Interviewer: The target is anaphase-promoting complex subunit 6 from green plants: MTLEKLRSVVRDCLGKHLYSSGIFFADKLVTMSDSAPADVFLLSQAYYLGKHYRRALHLLRQEHLLAADARFRYLAAKCLEEVKEWDECLALLGDGEFDEDGNADVIEMDSAEGEMLDMPGDGREINIAAAICLLRGRAYEALENRTRAALWYKASLKADPYCYEVCT

The starting nanobody, numbered sequentially like the target, is: EVQLAESGGGLVEPGGSLRLSCAASGRTISGYSMGWGRQAPGKQRELVATIYINGYTYYVDSVKGRFTISRDNAKNTVYLQMNSLKPEDTAVYYCNARSIEGFRLLPESWGQGTQVTVSS

This is the structural model for those sequences.
Amino acid sequence: MTLEKLRSVVRDCLGKHLYSSGIFFADKLVTMSDSAPADVFLLSQAYYLGKHYRRALHLLRQEHLLAADARFRYLAAKCLEEVKEWDECLALLGDGEFDEDGNADVIEMDSAEGEMLDMPGDGREINIAAAICLLRGRAYEALENRTRAALWYKASLKADPYCYEVCT
Amino acid sequence: EVQLAESGGGLVEPGGSLRLSCAASGRTISGYSMGWGRQAPGKQRELVATIYINGYTYYVDSVKGRFTISRDNAKNTVYLQMNSLKPEDTAVYYCNARSIEGFRLLPESWGQGTQVTVSS
Repeated sequence: MTLEKLRSVVRDCLGKHLYSSGIFFADKLVTMSDSAPADVFLLSQAYYLGKHYRRALHLLRQEHLLAADARFRYLAAKCLEEVKEWDECLALLGDGEFDEDGNADVIEMDSAEGEMLDMPGDGREINIAAAICLLRGRAYEALENRTRAALWYKASLKADPYCYEVCT
Repeated sequence: EVQLAESGGGLVEPGGSLRLSCAASGRTISGYSMGWGRQAPGKQRELVATIYINGYTYYVDSVKGRFTISRDNAKNTVYLQMNSLKPEDTAVYYCNARSIEGFRLLPESWGQGTQVTVSS
């Protein structure tokens, strides 16, 4: 009850754009839960929204979460994007290759990403594979590799046609 | 480079149990996130259980409550206890190791696999 109430307070703070309060309560949450990965993710999100990108990166590294789950890698890669570390951003997301048809799903189908894609579909969520492909595209574009950027943008739309950011 | 060798697979009836072992060599597993994936015929390989460096575990919904991943860093070994086995669990099971250097995701290491067949 106390932990779940605290999680609700953190989510409310972030939804209301009260990021200093969100960070404060999320830090307490992580301490009380003994760094449960879901609560570390919430604190990292609070840091990201509060524009404390290096703090989010430090936390994710220190808790050894980056290898285990694509959601953590994606959040960390977003932080690297914000601090314009494009080579590290791509390195964190892992190497990507394309088949003849421009499909990259095989390369992005590590077990953590597969878990997210296998969620029961009650509603329509943007899958993490599409978001990762989009971020690869933006990183290659920033590195002036327009050919690979275009391929990754195409792969993002194939992974989830609802990923509207590709169109902007 | 870490090398992984799975054992413990076999034929079992529905409702039965198996314990898979993954012996690591070349490097200690203490710095790795370890996992078990499986590949059924005609399907993509999927990760079904992960154990973080700090001992937290994560499972896909289809095996949650039935499978238990554990690690013994002193023996350089990872285990998957599989209970209440179903025909849908039939697959080749692979041990996996993941690591990061700085912010560089290193290539995954996989073992050769061990066959698990659940059939009456």

Designer: Every structure and effect described here is computed, not measured.

Interviewer: If we change the binder's glutamate 108 to isoleucine, in CDR3, is predicted binding stronger or weaker?

Designer: Weaker. Neither side chain holds a steady contact, but the binder shifts, and its Tyr52 and Ile53 lose packing against target Pro37, His64 and Leu65. The effect seems indirect.

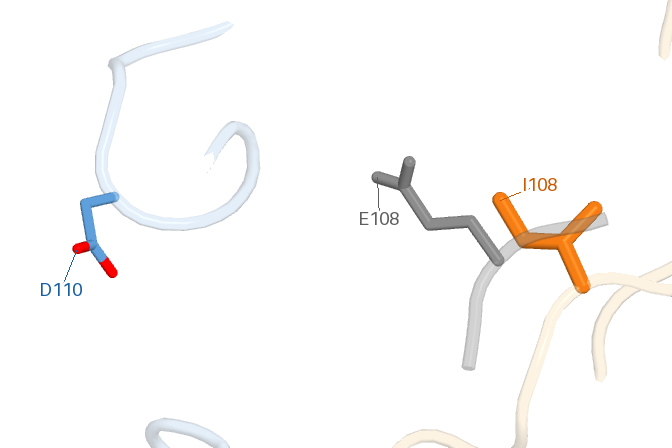
Glutamate 108 to isoleucine near target Asp110, with the old side chain gray, the new one orange and target residues blue. Dashes in these pictures mark polar contacts in a single prediction; the text follows the consensus of the predictions, so the two can differ.

Interviewer: Would a variant with leucine 105 to valine, in CDR3, outcompete the reference?

Designer: No, it is predicted to lose. Valine still meets target Arg73, but the backbone hydrogen bond to target Ala91 disappears as the pose moves. Binder Arg104 also leaves Ala91.

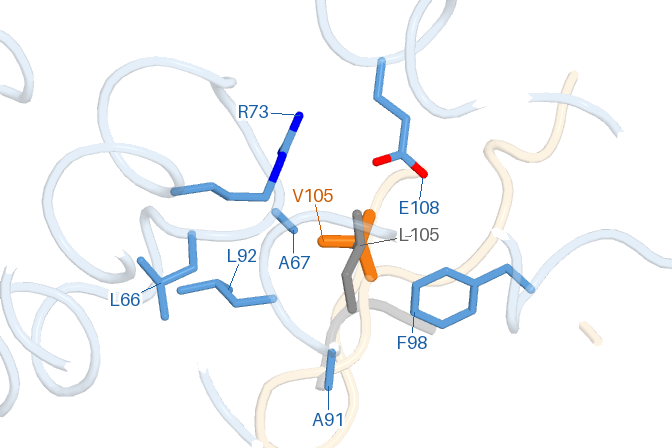
Leucine 105 to valine, with target Ala67, Arg73 and Ala91.

Interviewer: A colleague thinks phenylalanine 103 to aspartate plus leucine 105 to methionine, both in CDR3, binds more poorly. Do you agree?

Designer: Yes, that is the prediction. Phe103 nestles against target Leu57, Arg61, Leu66, Leu80 and Glu88, and its backbone hydrogen bonds to Leu92. Aspartate trades all that for a salt bridge to Arg61. Met105 keeps leucine's contacts and adds target Ala67 and Gly94, so I suspect the lost ring, though the substitutions come together.

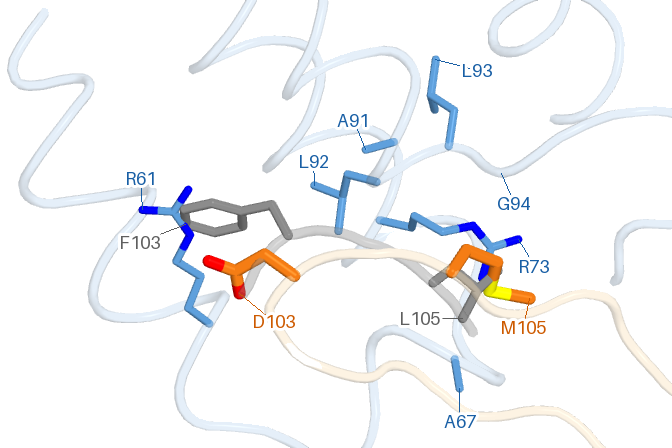
Phenylalanine 103 to aspartate and leucine 105 to methionine, with target Arg61, Arg73 and Ala91.

Interviewer: Does leucine 105 to tryptophan improve binding?

Designer: No, it is predicted to be roughly neutral. Tryptophan keeps the old contacts, reaches target Ala67, Leu92 and Met109, and hydrogen bonds to Leu92's backbone. But the pose shifts, and binder Tyr52 and Tyr56 leave target Pro37, perhaps cancelling the gain.

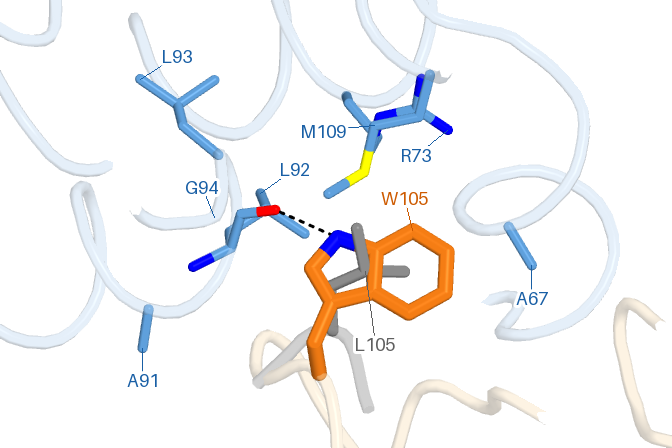
Leucine 105 to tryptophan, with target Arg73, Leu92 and Met109.

Interviewer: Does tyrosine 58 to lysine in CDR2, with leucine 106 to glycine in CDR3, impair binding?

Designer: Yes, in the prediction. Tyr58 rests on target Glu115, whereas lysine only grazes Ala112. Position 106 has no steady partner either way. The binder moves, again losing target Pro37 and Leu65, and I cannot separate the two substitutions.

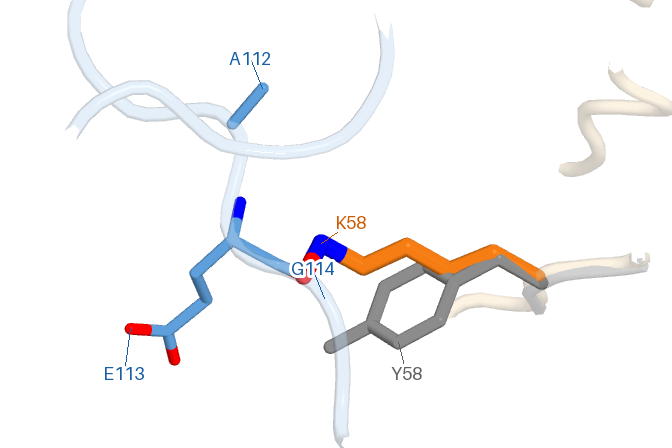
Tyrosine 58 to lysine near target Ala112 and Glu113, with the old binder laid onto the new pose.

Interviewer: Were the binder to carry isoleucine 100 to methionine, in CDR3, how would it fare?

Designer: It is expected to do worse than the reference. Methionine keeps target Leu66 and Ala67 and adds Glu63, but the pose changes and binder Tyr52 and Phe103 lose contacts. Compact, branched isoleucine may seat the loop better.

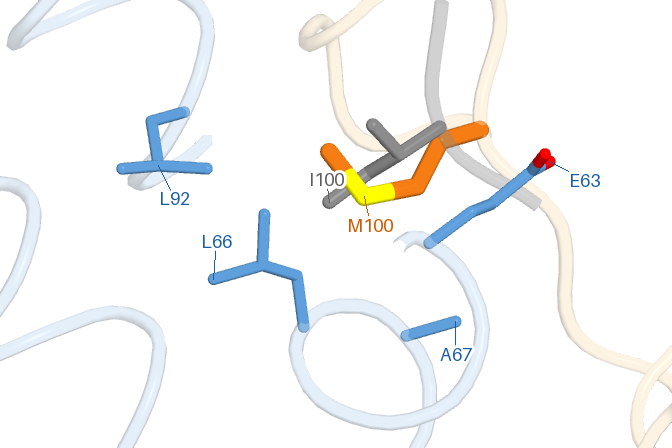
Isoleucine 100 to methionine, with target Glu63, Leu66 and Ala67.

Interviewer: With tyrosine 56 to leucine, in CDR2, would you predict a stronger or weaker binder?

Designer: Much weaker. Tyrosine lies against target Ala36 and Pro37, and with leucine no reliable pose emerges. Aromatic rings stack well on proline, which may be what leucine lacks.

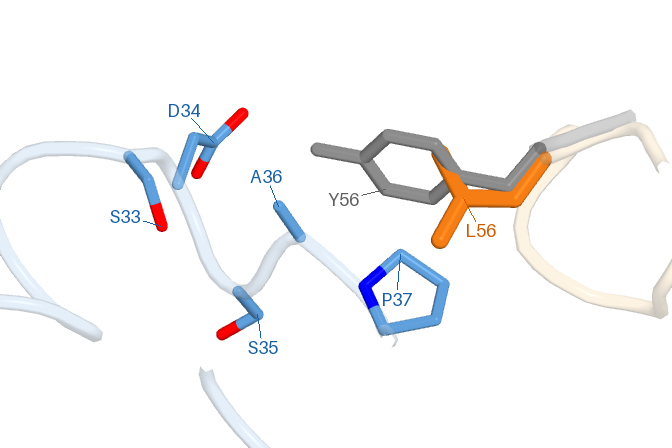
Tyrosine 56 to leucine, laid onto the earlier pose, with target Ala36 and Pro37.

Interviewer: Would asparagine 54 to alanine, also in CDR2, outcompete the reference?

Designer: No, it is predicted to lose badly, with no dependable placement. Asn54 only brushes target Glu63, so contacts hardly explain this. Its amide may help shape the loop.

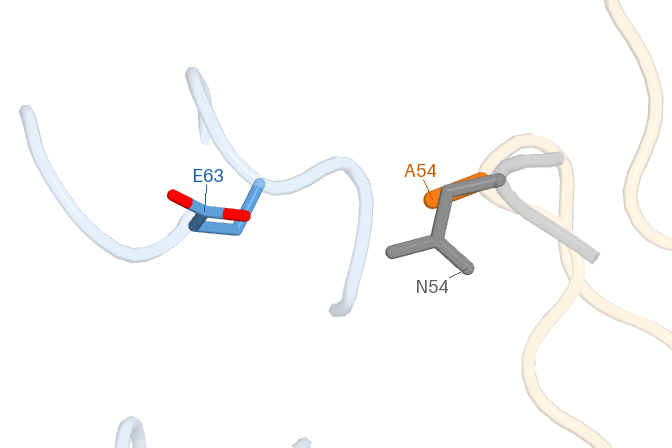
Asparagine 54 to alanine, laid onto the earlier pose, with target Glu63.

Interviewer: Is my colleague right that the binder's glutamate 108 to proline binds more poorly?

Designer: No, it is predicted to bind more strongly, and becomes the reference. Neither residue has a steady target partner. Isoleucine also removes the charge yet does worse, so proline's stiffening of the backbone is the likelier reason.

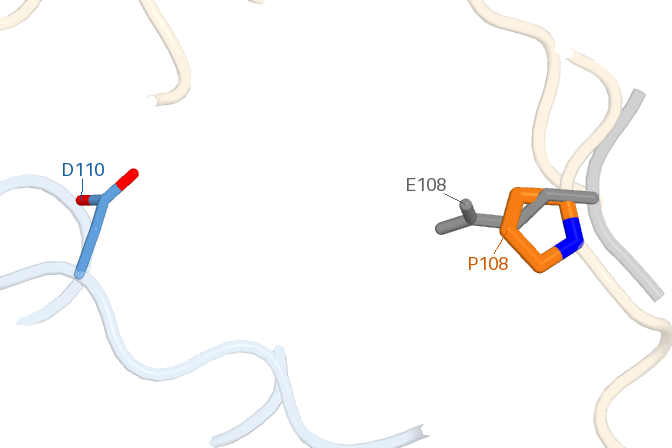
Glutamate 108 to proline, near target Asp110.

Interviewer: Does serine 33 to tyrosine in CDR1, with phenylalanine 103 to asparagine, improve binding?

Designer: No, predicted binding is far worse. Serine touches target Ala68, while tyrosine adds His64, Leu65 and Ala67, with hydrogen bonds to the backbone of the first two. Binder Ile53 loses His64, however, and Asn103 has only a hydrogen bond to target Arg61. I suspect the emptied hydrophobic patch, but either substitution could contribute.

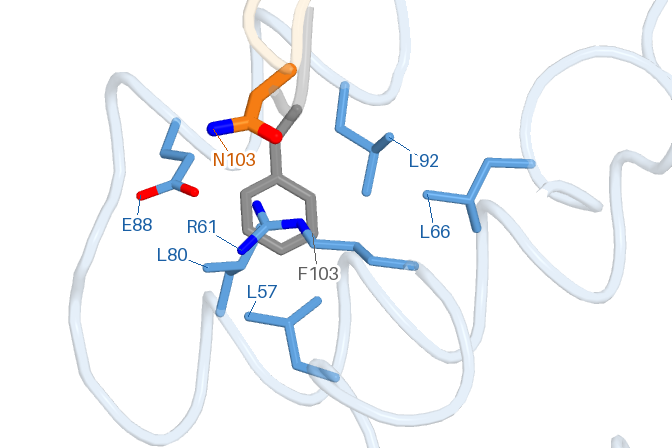
Phenylalanine 103 to asparagine, with target Leu57, Arg61, Leu80 and Leu92.

Interviewer: Does tyrosine 58 to phenylalanine impair binding?

Designer: Yes, it is predicted to. In this reference Tyr58 leans on target Met116, while phenylalanine finds no lasting contact. The hydroxyl may help position the ring on this acidic surface.

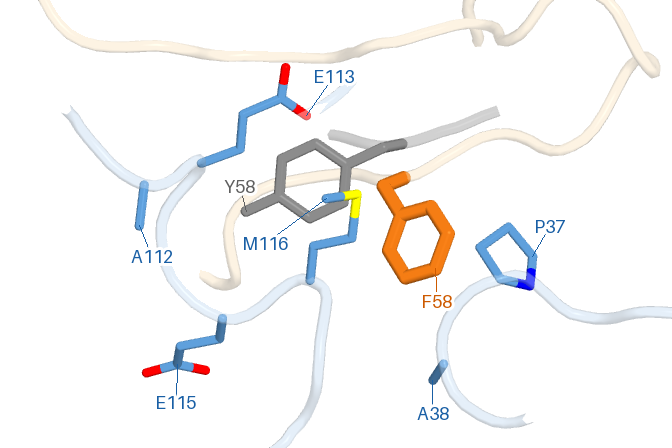
Tyrosine 58 to phenylalanine, with target Glu115 and Met116.

Interviewer: How would the binder fare with glycine 102 to aspartate, in CDR3?

Designer: Far worse than the reference, with no convincing pose predicted. Glycine just skims target Arg61. A short acidic side chain might strain the loop or repel target Glu63, but that is conjecture.

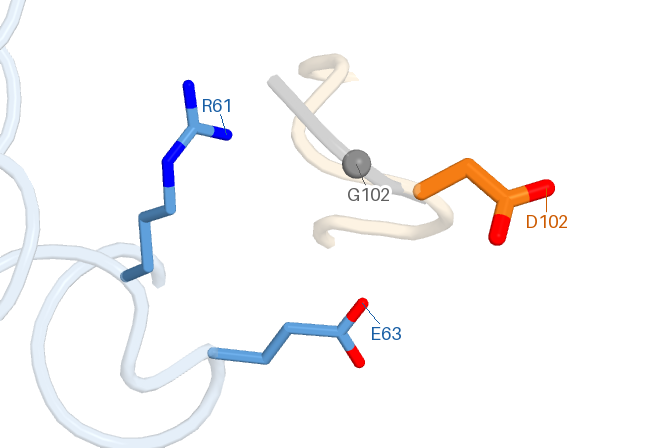
Glycine 102 to aspartate, with target Arg61 and Glu63.

Interviewer: Take isoleucine 53 to threonine in CDR2, with serine 99 to leucine in CDR3. Stronger or weaker?

Designer: Predicted weaker. Smaller, more polar threonine retains little of isoleucine's hold on target His64, and leucine loses serine's faint touch on target Ala67. The binder repositions, gaining some CDR3 contacts while its Tyr52 leaves target Leu65. Neither substitution can be singled out.

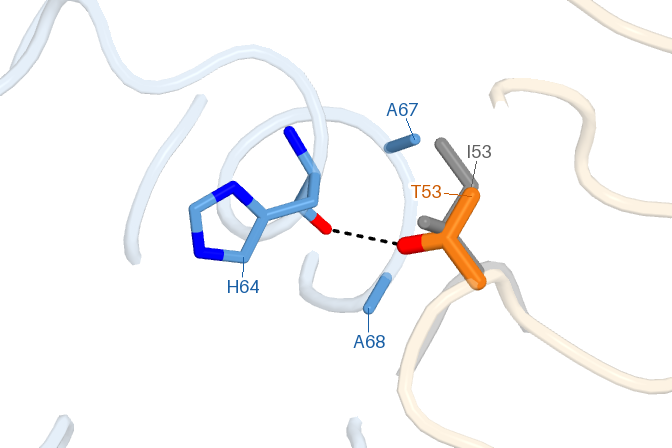
Isoleucine 53 to threonine near target His64, with the old binder laid onto the new pose.

Interviewer: Would tyrosine 58 to arginine outcompete the reference?

Designer: Yes, it is predicted to, and it becomes the reference. Arginine keeps the packing against target Met116, hydrogen bonds to its backbone and forms a salt bridge with target Asp69. Its reach and guanidinium group probably suit this spot, since the earlier lysine variant makes no such bridge.

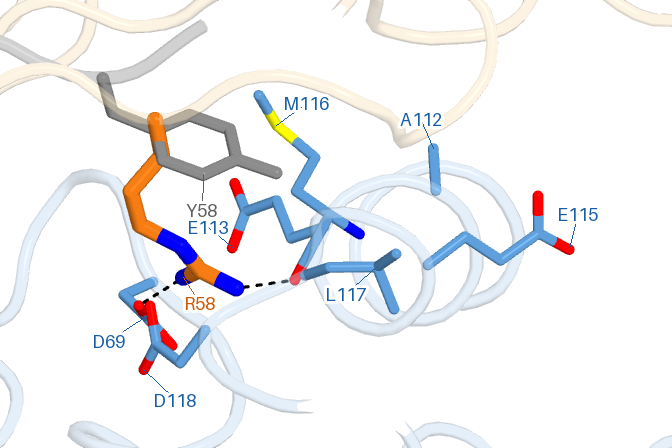
Tyrosine 58 to arginine, with target Asp69 and Met116.

Interviewer: My colleague expects arginine 58 to glycine, with serine 99 to threonine, to bind more poorly. Your opinion?

Designer: It is predicted to bind more strongly, so both substitutions carry forward. Glycine gives up arginine's bonds and only grazes target Met116 and Leu117, while threonine, like serine, brushes target Ala67. Binder Tyr52 now packs against target Leu117 and bonds to its backbone, and framework Gln44 hydrogen bonds to target Glu108, though binder Tyr56 loses target Ala36. Glycine may make room for the Leu117 loop, but threonine could share the credit.

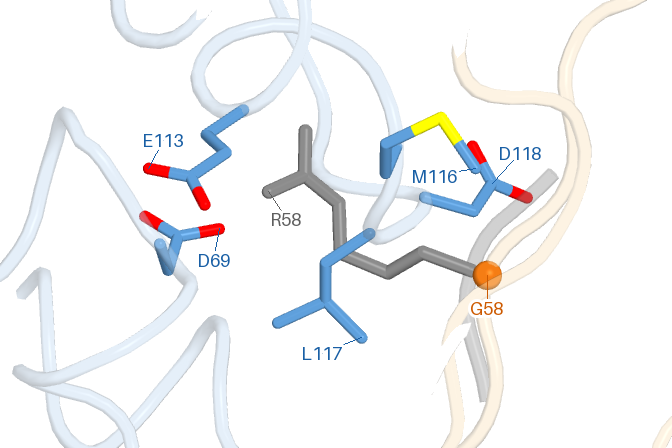
Arginine 58 to glycine, with target Asp69, Met116 and Leu117.

Interviewer: Does glycine 102 to glutamate improve binding?

Designer: No, the prediction is roughly neutral, so glycine stays. Glutamate forms no steady contact, even with target Arg61. Acidic charge alone therefore seems not to explain the aspartate result, although the reference has changed since.

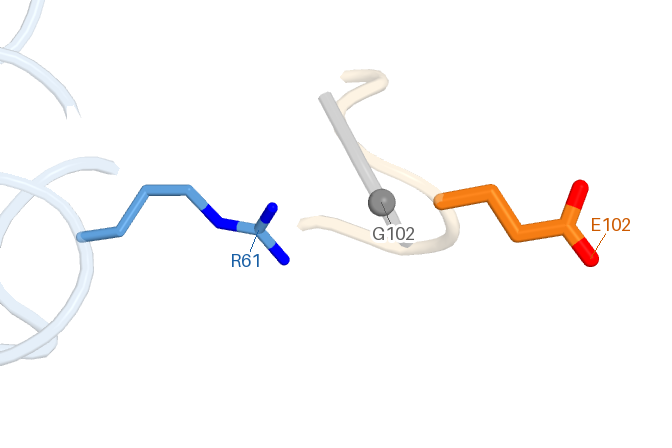
Glycine 102 to glutamate, with target Arg61.

Interviewer: Does leucine 105 to valine impair binding of the present reference?

Designer: No, predicted binding is intact, though without a gain we keep leucine. Valine loses target Arg73 but retains Ala67, Leu92 and, this time, the backbone hydrogen bond to Ala91. Keeping that bond may be why it is tolerated now.

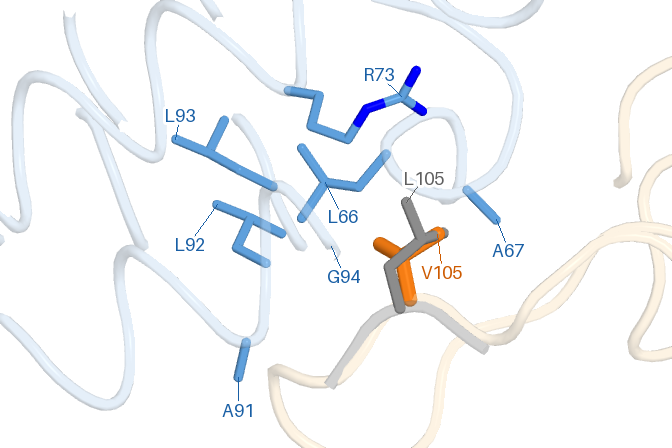
Leucine 105 to valine, with target Ala67, Ala91 and Leu92.

Interviewer: How would phenylalanine 103 to isoleucine, with arginine 104 to isoleucine, fare?

Designer: It is predicted to be on par with the reference, which stays. Ile103 gives up target Leu57 and Arg61 but packs against Leu80, Glu88 and Leu92, preserving the backbone bond. Ile104 has less contact with target Ala91 than arginine does. Hydrophobic character at 103 seems to matter more than aromaticity.

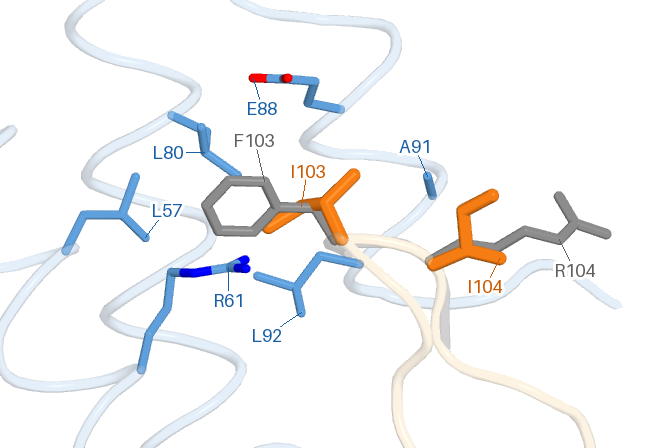
Phenylalanine 103 and arginine 104 to isoleucine, with target Leu80, Ala91 and Leu92.

Interviewer: Which design comes out best overall?

Designer: The one with Gly58, Thr99 and Pro108. It has a confidently modelled interface and is predicted to bind far better than the start: EVQLAESGGGLVEPGGSLRLSCAASGRTISGYSMGWGRQAPGKQRELVATIYINGYTGYVDSVKGRFTISRDNAKNTVYLQMNSLKPEDTAVYYCNARTIEGFRLLPPSWGQGTQVTVSS

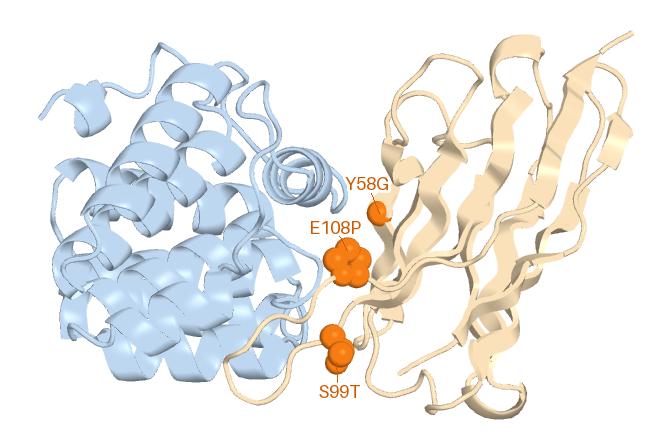
The final complex, with the target pale blue, the binder pale orange and side chains that differ from the start as orange spheres.

Interviewer: What does this target want from a binder?

Designer: In CDR3, the predictions favor a hydrophobic residue at 103 against target Leu80, and backbone hydrogen bonds from 103 and 105 to target Leu92 and Ala91. Position 105 accepts several nonpolar sizes, depending on the background. Isoleucine suits 100, against target Leu66 and Ala67, and proline suits 108, which ends up beside target Met109.

In CDR2, they favor Tyr52 and Tyr56 against target Leu65, Pro37 and Leu117, Ile53 on target His64, and Asn54, which hydrogen bonds to target Glu63 in the final model. At 58, arginine can bridge to target Asp69, but glycine paired with Thr99 does better.

They argue against small polar residues at 103, aspartate at 102, phenylalanine at 58, and removing the ring at 56 or the amide at 54. Extra local contacts bring no predicted gain when they come with CDR2 slipping off target Pro37 and Leu65.